# Substitutions in a nanobody directed at a DUF4287 protein

The target was a DUF4287 domain-containing protein from Bacteroidota: MNKINLTAYYATIKKKTGKTPGDFKTLAITKGYFENGILKPTIKAAEVIAWLKADFGLGHGHSLAIYHSLKEDVGQA

The starting binder was a nanobody (VHH): EVQLQESGGGLVQAGGSLRLSCAASGSIISSFSMGWYRQAPGKQREVVAVISDNDYTSYVDSVKGRFTISRDNAKNTVYLQMNSLKPEDTAVYYCNVIGGIYRGGAEWGKGTLVTVSS

Modelled complex:
């Protein structure tokens, strides 16, 4: 994913859904996608994309951008 | 670093209500996503509710409609209002920053025990 395009993608996602990447993270956490603060290794991009398309009507590229934001949520110092 | 202290637990009959508090110090919690977790005897600690740094809230299915997470940034405190309590809600409840477990940003507190009797 091109980092320059991510800011524009997140802005469009917020226009369409009212939600920020952090808001989608709260949903992903309570959906059971995370363990110990990290996206479970068993949760693949296709599953996240399918969820976001089904529940929020996001397109493939926007769904992938949200998936990218969830992967960046590792417990790095 | 963030230091967290849970309170408000107790013994309550099924159908009752409790309000848990999570007082934070050492850092301002408005910059973090915060979560309530619980651990029943013999089980792993599980997430219950999350509030984002943008105040968006989300809940596990088993507590939706019964529990409400909120925060008061002026008091640097996160709350969990628990209504319509059931015996299966019996657990030690903890709060923490989301993601802080891996950096040691906030150690788990002692938690607050909630016991729901029938």
């Amino acid at each position: 994913m091109n980092k320059i395009n991510l800011t524009a993608y997140y802005a469009t996602i917020k226009k369409k859904t009212g939600k920020t990447p952090g808001d989608f993270k709260t949903l992903a956490i309570t959906k059971g996608y995370f363990e110990n603060g990290i996206l479970k290794p068993t949760i693949k991009a296709a599953e996240v994309i399918a969820w976001l398309k089904a529940d929020f009507g996001l397109g493939h590229g926007h769904s992938l951008a949200i998936y990218h934001s969830l992967k960046e949520d590792v417990g790095q110092a | 670093e963030v230091q967290l202290q849970e309170s408000g637990g107790g013994l309550v009959q099924a159908g009752g209500s409790l309000r848990l508090s999570c007082a934070a110090s050492g850092s301002i919690i408005s910059s973090f996503s915060m979560g309530w977790y619980r651990q029943a005897p013999g089980k792993q600690r599980e997430v219950v509710a999350v509030i984002s740094d943008n105040d968006y809230t989300s809940y596990v299915d088993s507590v939706k409609g019964r529990f409400t997470i909120s925060r008061d940034n002026a008091k640097n405190t996160v709350y969990l209002q628990m209504n319509s309590l059931k015996p299966e809600d019996t657990a030690v409840y903890y709060c923490n920053v989301i993601g802080g477990i891996y950096r040691g940003g906030a150690e788990w507190g002692k938690g607050t025990l909630v016991t729901v009797s029938s």

The site centred on a target helix bearing D23, T26, L27, I29 and T30, with K19 in the preceding loop. The binder's CDR2 lay against it: V50 touched T26, I29 and T30, S52 hydrogen-bonded to D23, Y56 covered K19, D23 and L27, and S58 sat against T26, L27 and T30, hydrogen-bonding to the last. Framework V47 and CDR3 I98 met target I29, and framework V60 met target T30.

Numbering is sequential along each chain and follows no antibody scheme. All structures here were predicted, and every effect came from comparing modelled interfaces, with nothing measured. Each round made its substitutions in the incumbent, the best binder up to that point.

Round 1. Y102G/R103S removed two large CDR3 side chains. Y102 had no stable contact, and R103 only brushed target G75, Q76 and A77. The pair left predicted affinity about the same, and the starting design stayed the incumbent. The binder shifted, with G102 grazing target D73 and S103 lying against target G37 and hydrogen-bonding to its backbone. Neither large side chain seemed essential in this background.

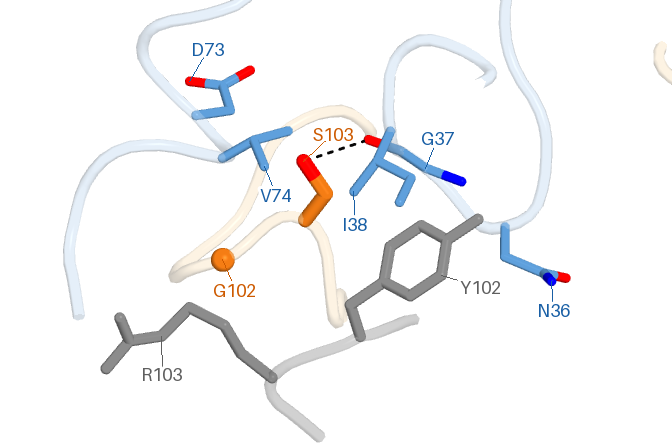
Y102G/R103S near target G37, I38 and D73, with the old binder laid onto the new pose, old side chains in gray, new ones in orange and target residues in blue. In every panel, a dashed line is a polar contact in that particular model; the description keeps to bonds found in a majority of the models.

Round 2. G99R/Y102F changed two CDR3 residues that had no persistent contact with the target. Predicted affinity turned out essentially unchanged, and the pair was not kept. R99 made a backbone hydrogen bond with target K25, while F102 found no partner. An added hydrogen bond evidently did not guarantee a better interface.

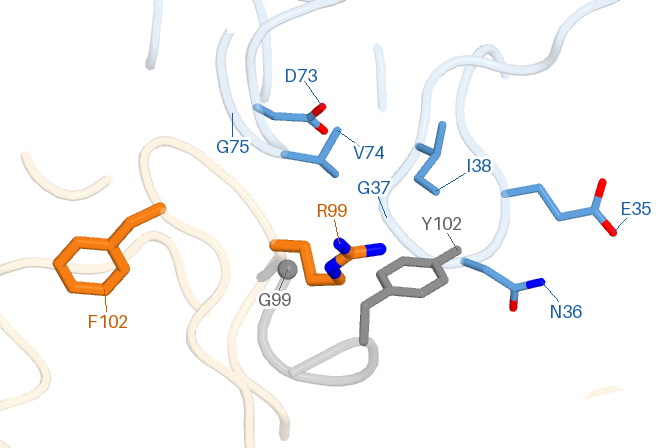
G99R/Y102F with target E35 to I38 and D73 to G75.

Round 3. Y56K/Y59A replaced two CDR2 tyrosines, Y56 resting on target K19, D23 and L27, and Y59 just reaching T30. This was a setback for predicted binding, and the incumbent stood. The variant could not be placed reliably, so its contacts were unknown. Lysine at 56 would give up a broad ring surface and bring positive charge near target K19, a plausible cost, though Y59A may have contributed.

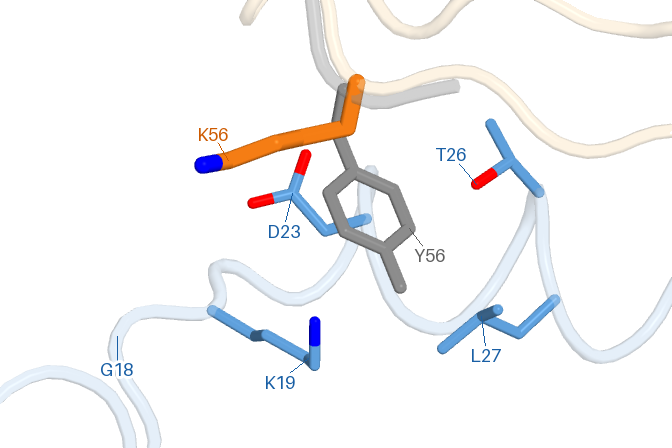
Y56K with target K19, D23, T26 and L27.

Round 4. N54S/S58K altered N54, which skimmed target T20 and D23, and S58, which nestled against T26 and L27 while hydrogen-bonding to T30. For this variant, modelled binding deteriorated sharply, and it was dropped. No dependable binding mode emerged. A long, charged lysine probably fitted poorly where serine had sat close to the helix, although the two substitutions were not separated.

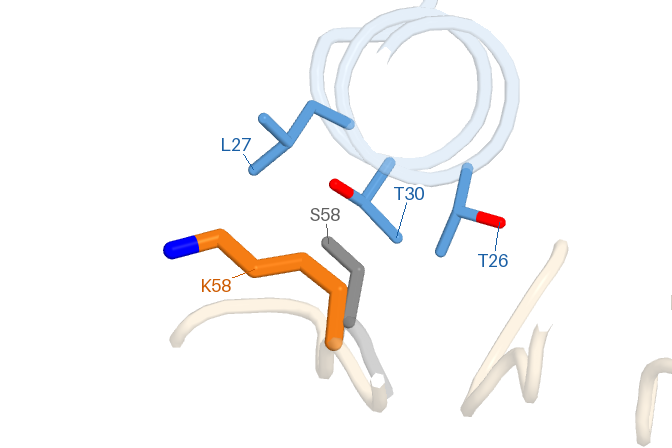
S58K with target T26, L27 and T30.

Round 5. F32K/T57A changed a CDR1 and a CDR2 residue, neither in steady contact with the target. The pair favored binding in the prediction, and the variant became the incumbent. K32 and A57 also stayed clear of the target, but binder N54 gained a hydrogen bond to target D23. An indirect effect on loop conformation seemed possible; the contacts did not reveal which substitution was responsible.

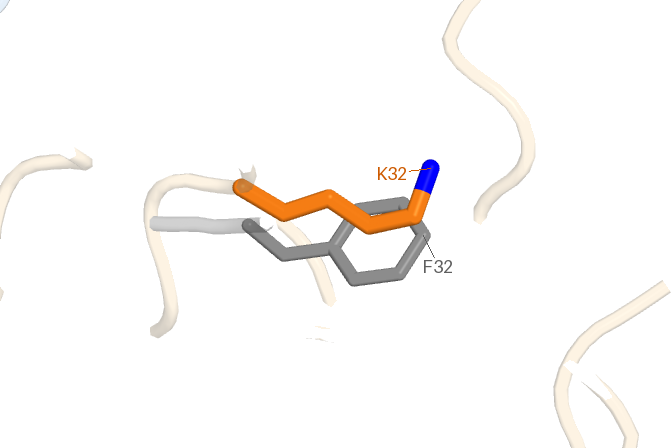
F32K, with no target residue near enough to be drawn.

Round 6. Y59F/R103N took the hydroxyl from Y59, at the edge of target T30, and replaced R103, which in the new incumbent formed a salt bridge with target D73 while lying near the like-charged K25. The substitutions kept predicted affinity roughly where it was and were not adopted. F59 still grazed T30, N103 made no lasting contact, and the binder moved on the target. Losing an attraction and a repulsion together may have evened out.

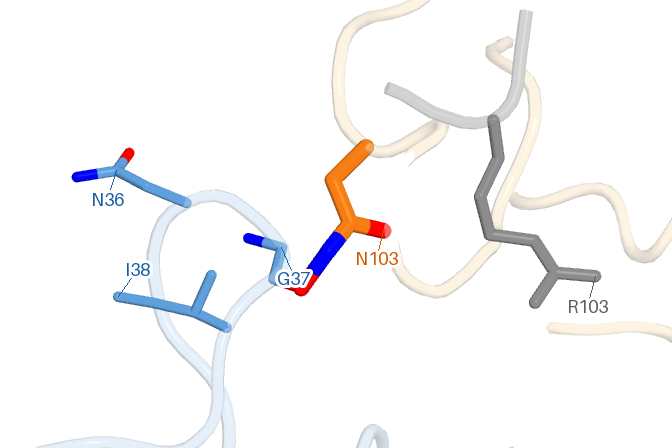
R103N near target N36, G37 and I38, with the old binder laid onto the new pose.

Round 7. V50I/I51T enlarged V50, now seated on target T26 and I29, and put a polar residue in place of I51, which lightly touched T26. Computed affinity came out far lower, and the incumbent was retained. I50 reached T30 as well as T26 and I29, while T51 lost touch with the target. The extra bulk may have disturbed a close fit, or threonine may have weakened the support beneath CDR2.

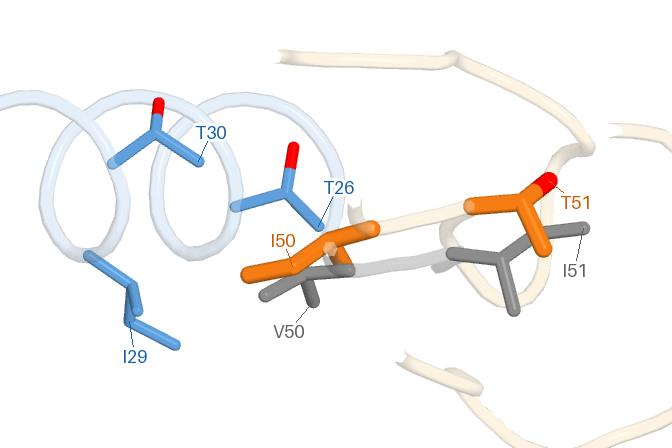
V50I/I51T with target T26, I29 and T30.

Round 8. V50I/I98T paired the same enlargement over target T26 and I29 with a change to I98, which also leaned on I29. It was a major setback for predicted binding and was discarded. I50 again added T30, T98 scarcely reached I29, the pose moved, and binder N54 lost its bond to target D23. Two poor results with I50 cast suspicion on it, but each also traded an isoleucine for threonine elsewhere.

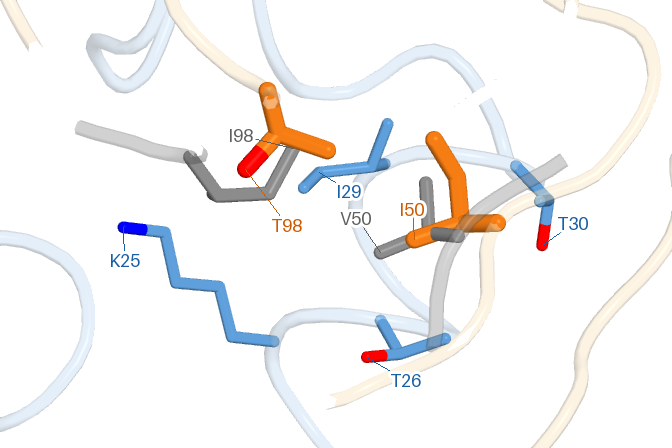
V50I/I98T with target K25, T26, I29 and T30.

Round 9. N54S/S58G shortened two hydrogen-bonding residues, N54 partnered with target D23 and S58 with target T30. Binding was predicted to deteriorate, so the incumbent remained. S54 preserved the bond to D23, whereas G58 lost the bond to T30 and the contact with L27, and only skimmed T26 and T30. Binder Y56 picked up target T26. The missing serine side chain at 58 looked the likelier cause.

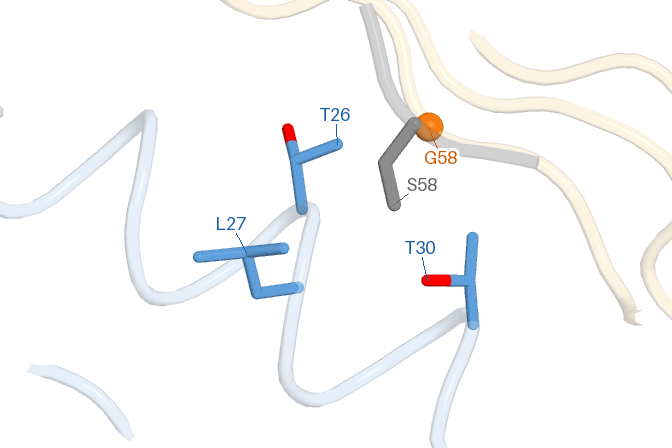
S58G with target T26, L27 and T30.

Round 10. N54S/Y56V changed the asparagine bonded to target D23 and the tyrosine spanning K19, D23 and L27. Together they disfavored modelled binding and were not carried forward. V56 held only D23, and S54 merely brushed target T20 and D23. Valine was probably too short to cover the leucine and the aliphatic stem of the lysine, and the lost hydrogen bond may have added to the cost.

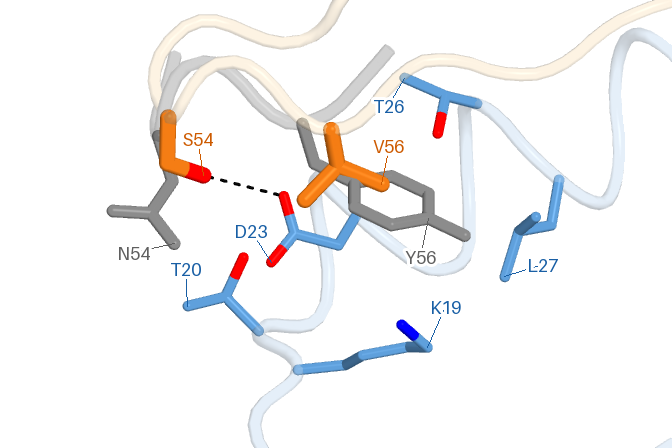
N54S/Y56V with target K19, T20, D23 and L27.

Round 11. Y56W/Y102H exchanged the ring lying on target K19, D23 and L27, along with Y102, which in this incumbent rested on target V74. The pair lowered predicted affinity greatly and was set aside. W56 kept K19 and D23 but not L27, and H102 lay against target Q76 instead of V74. The bulkier indole may have suited the helix less well, though the change in CDR3 could also have mattered.

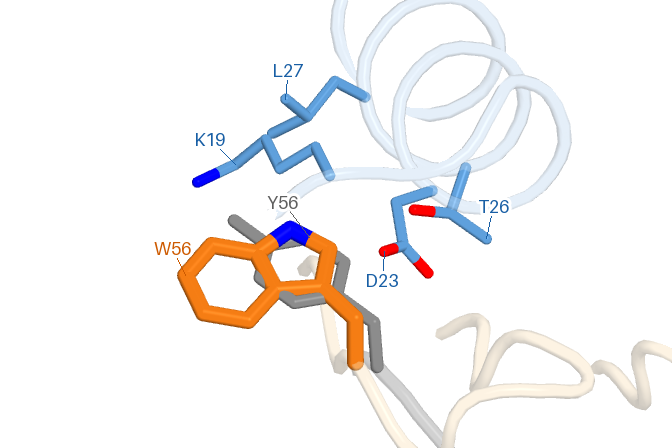
Y56W with target K19, D23, T26 and L27.

Round 12. Y56W/R103W put tryptophan in place of both that same Y56 and the arginine salt-bridged to target D73. Predicted affinity again turned out much lower, and the incumbent stayed. This time W56 retained target K19, D23 and L27, while W103 had no steady partner. Since the salt bridge had been dispensable in round 6, tyrosine's shape or hydroxyl may have mattered at 56, but the contacts alone did not explain the drop.

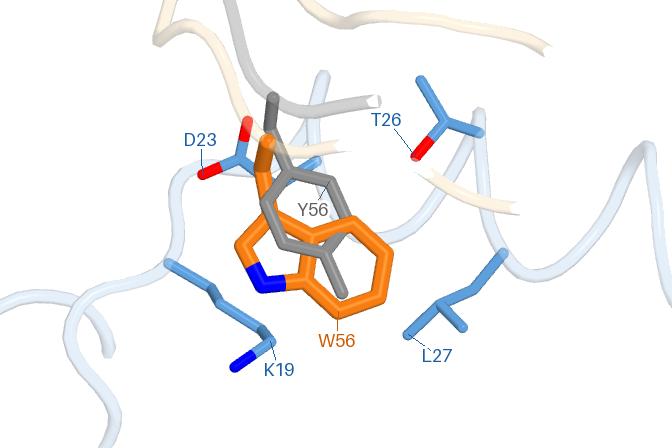
Y56W beside target K19, D23, T26 and L27.

Round 13. N54I/S58G replaced the side chains hydrogen-bonded to target D23 and T30, respectively. This was a severe setback for computed binding and was not kept. The model offered no trustworthy placement. The result was poorer than in round 9, which differed only in having serine at 54, suggesting that a hydrophobic residue unable to bond to the D23 carboxylate was unwelcome there.

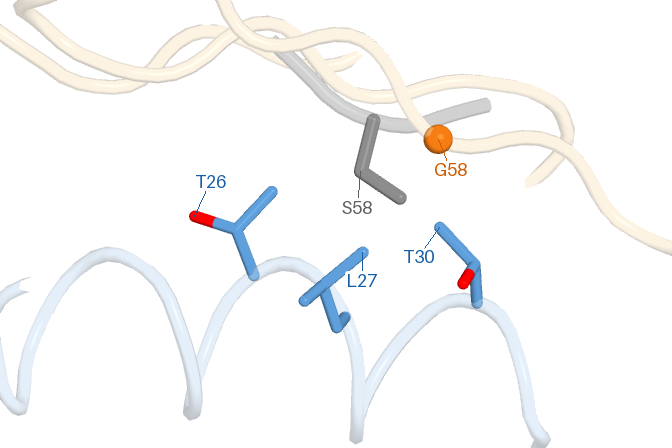
S58G beside target T26, L27 and T30.

Round 14. V50T/D53S introduced a hydroxyl at V50, over target T26 and I29, and removed the charge of D53, which grazed target G22. Predicted binding deteriorated markedly, leaving the incumbent in place. T50 touched T26, I29 and T30 and hydrogen-bonded to the T26 backbone, but binder S58 lost its packing on T26, and S53 had no stable contact. The new bond may not have repaid the cost of burying a polar group, though D53S could share the blame.

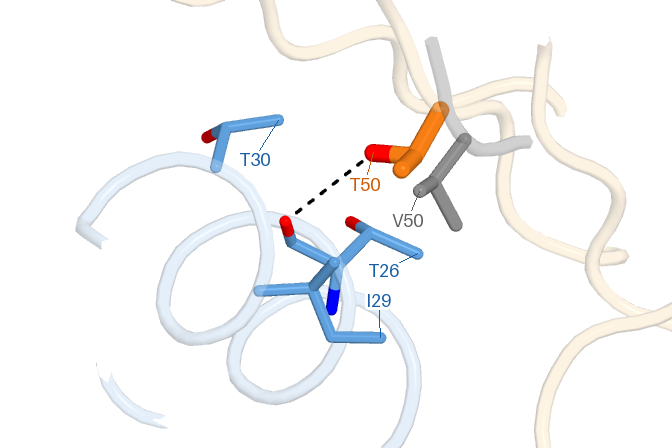
V50T with target T26, I29 and T30.

Round 15. S52R/Y102I replaced S52, which sat against target D23 and hydrogen-bonded to it, and Y102, which lay on target V74. The pair strongly disfavored predicted binding and was dropped. With no convincing arrangement of the complex, new contacts could not be assigned. Arginine might seem a natural partner for aspartate, but there was probably too little room where serine had fitted; a contribution from Y102I was not excluded.

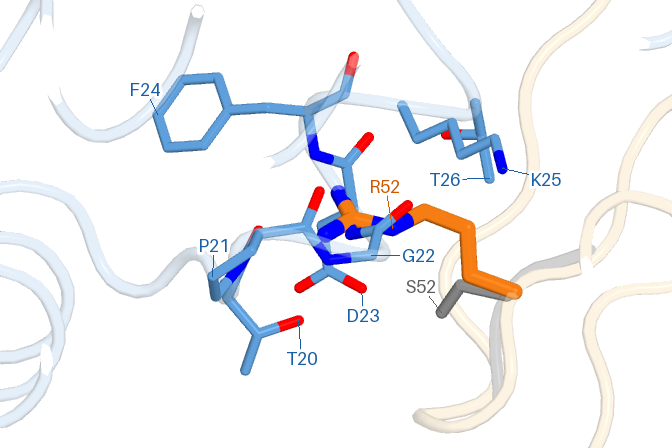
S52R near target G22, D23 and T26, with the variant laid onto the earlier design's pose.

Round 16. N54S/G99L shortened the asparagine bonded to target D23 and added a side chain at G99, which just reached target G37. The pair raised predicted affinity substantially, and the variant became the incumbent. S54 kept the bond to D23, and L99 only grazed target D73. The new packing lay elsewhere: binder V47 on target T30, I98 on G37 and I101 on I38. Replacing a flexible glycine with leucine may have settled CDR3 against that target loop. However, arginine at 99 had brought no gain in round 2, and neither substitution was tested alone.

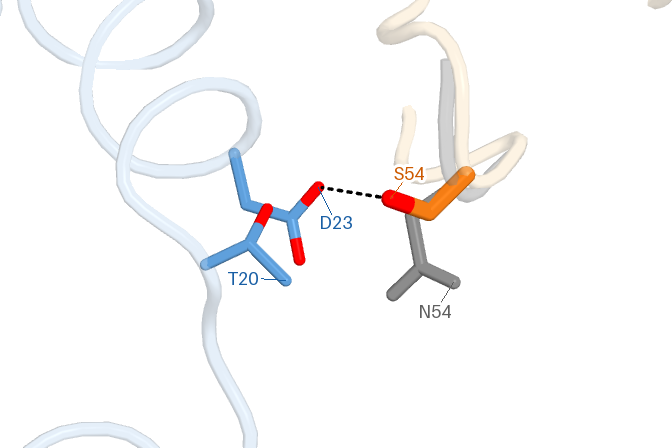
N54S with target T20 and D23.

Round 17. S52T/I98Y enlarged S52, still bonded to target D23, and I98, now against target G37. Predicted affinity turned out far lower, and the incumbent was kept. The variant had no reliable pose. Crowding at either close contact was a reasonable explanation, and at 52 it would agree with the arginine result.

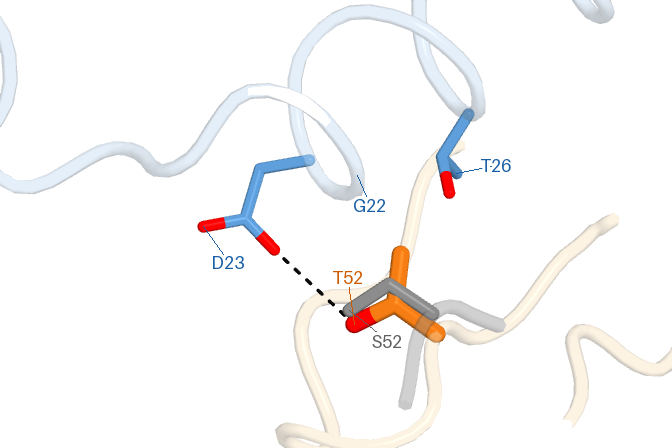
S52T with target G22, D23 and T26.

The best design overall came from round 16, carried F32K/N54S/T57A/G99L, and was predicted to bind far better than the start: EVQLQESGGGLVQAGGSLRLSCAASGSIISSKSMGWYRQAPGKQREVVAVISDSDYASYVDSVKGRFTISRDNAKNTVYLQMNSLKPEDTAVYYCNVILGIYRGGAEWGKGTLVTVSS

Its interface was modelled with confidence. CDR2 remained on the helix, while binder I98, I101 and R103 lay against target G37, I38 and A77, respectively. Binder G100 made a backbone hydrogen bond with target D73, and framework W108 hydrogen-bonded to target N36.

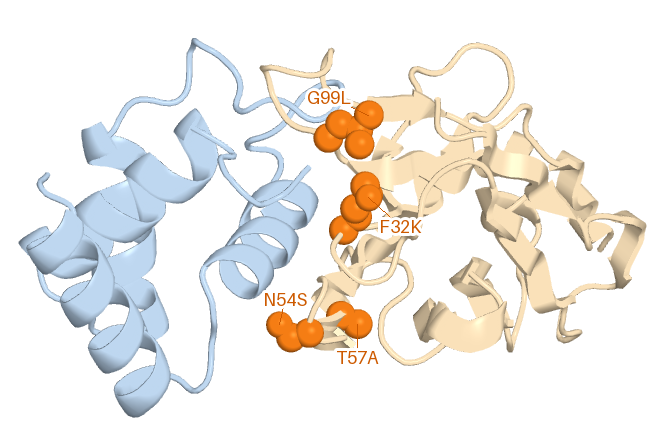
The whole final complex, with the target in pale blue, the binder in pale orange and the side chains that differ from the start as orange spheres.

Against this target, the predictions favored a closely fitted CDR2 on the helix: valine at 50 over target T26 and I29, serine at 52 and a small hydrogen-bond donor at 54 for D23, tyrosine at 56 across K19, D23 and L27, and serine at 58 for T30. Around that core they favored hydrophobic packing, from binder V47 on the helix and from I98 and I101 on the target's G37 and I38. Binder positions 102 and 103 tolerated several changes. The variants to avoid were those carrying isoleucine or threonine at 50, more bulk at 52, isoleucine at 54, or any of the tested replacements of Y56, S58 or I98, bearing in mind that substitutions always came in pairs. Both predicted gains left those core residues at 50, 52, 56 and 58 intact, and came with new contacts made by residues that had not themselves been changed.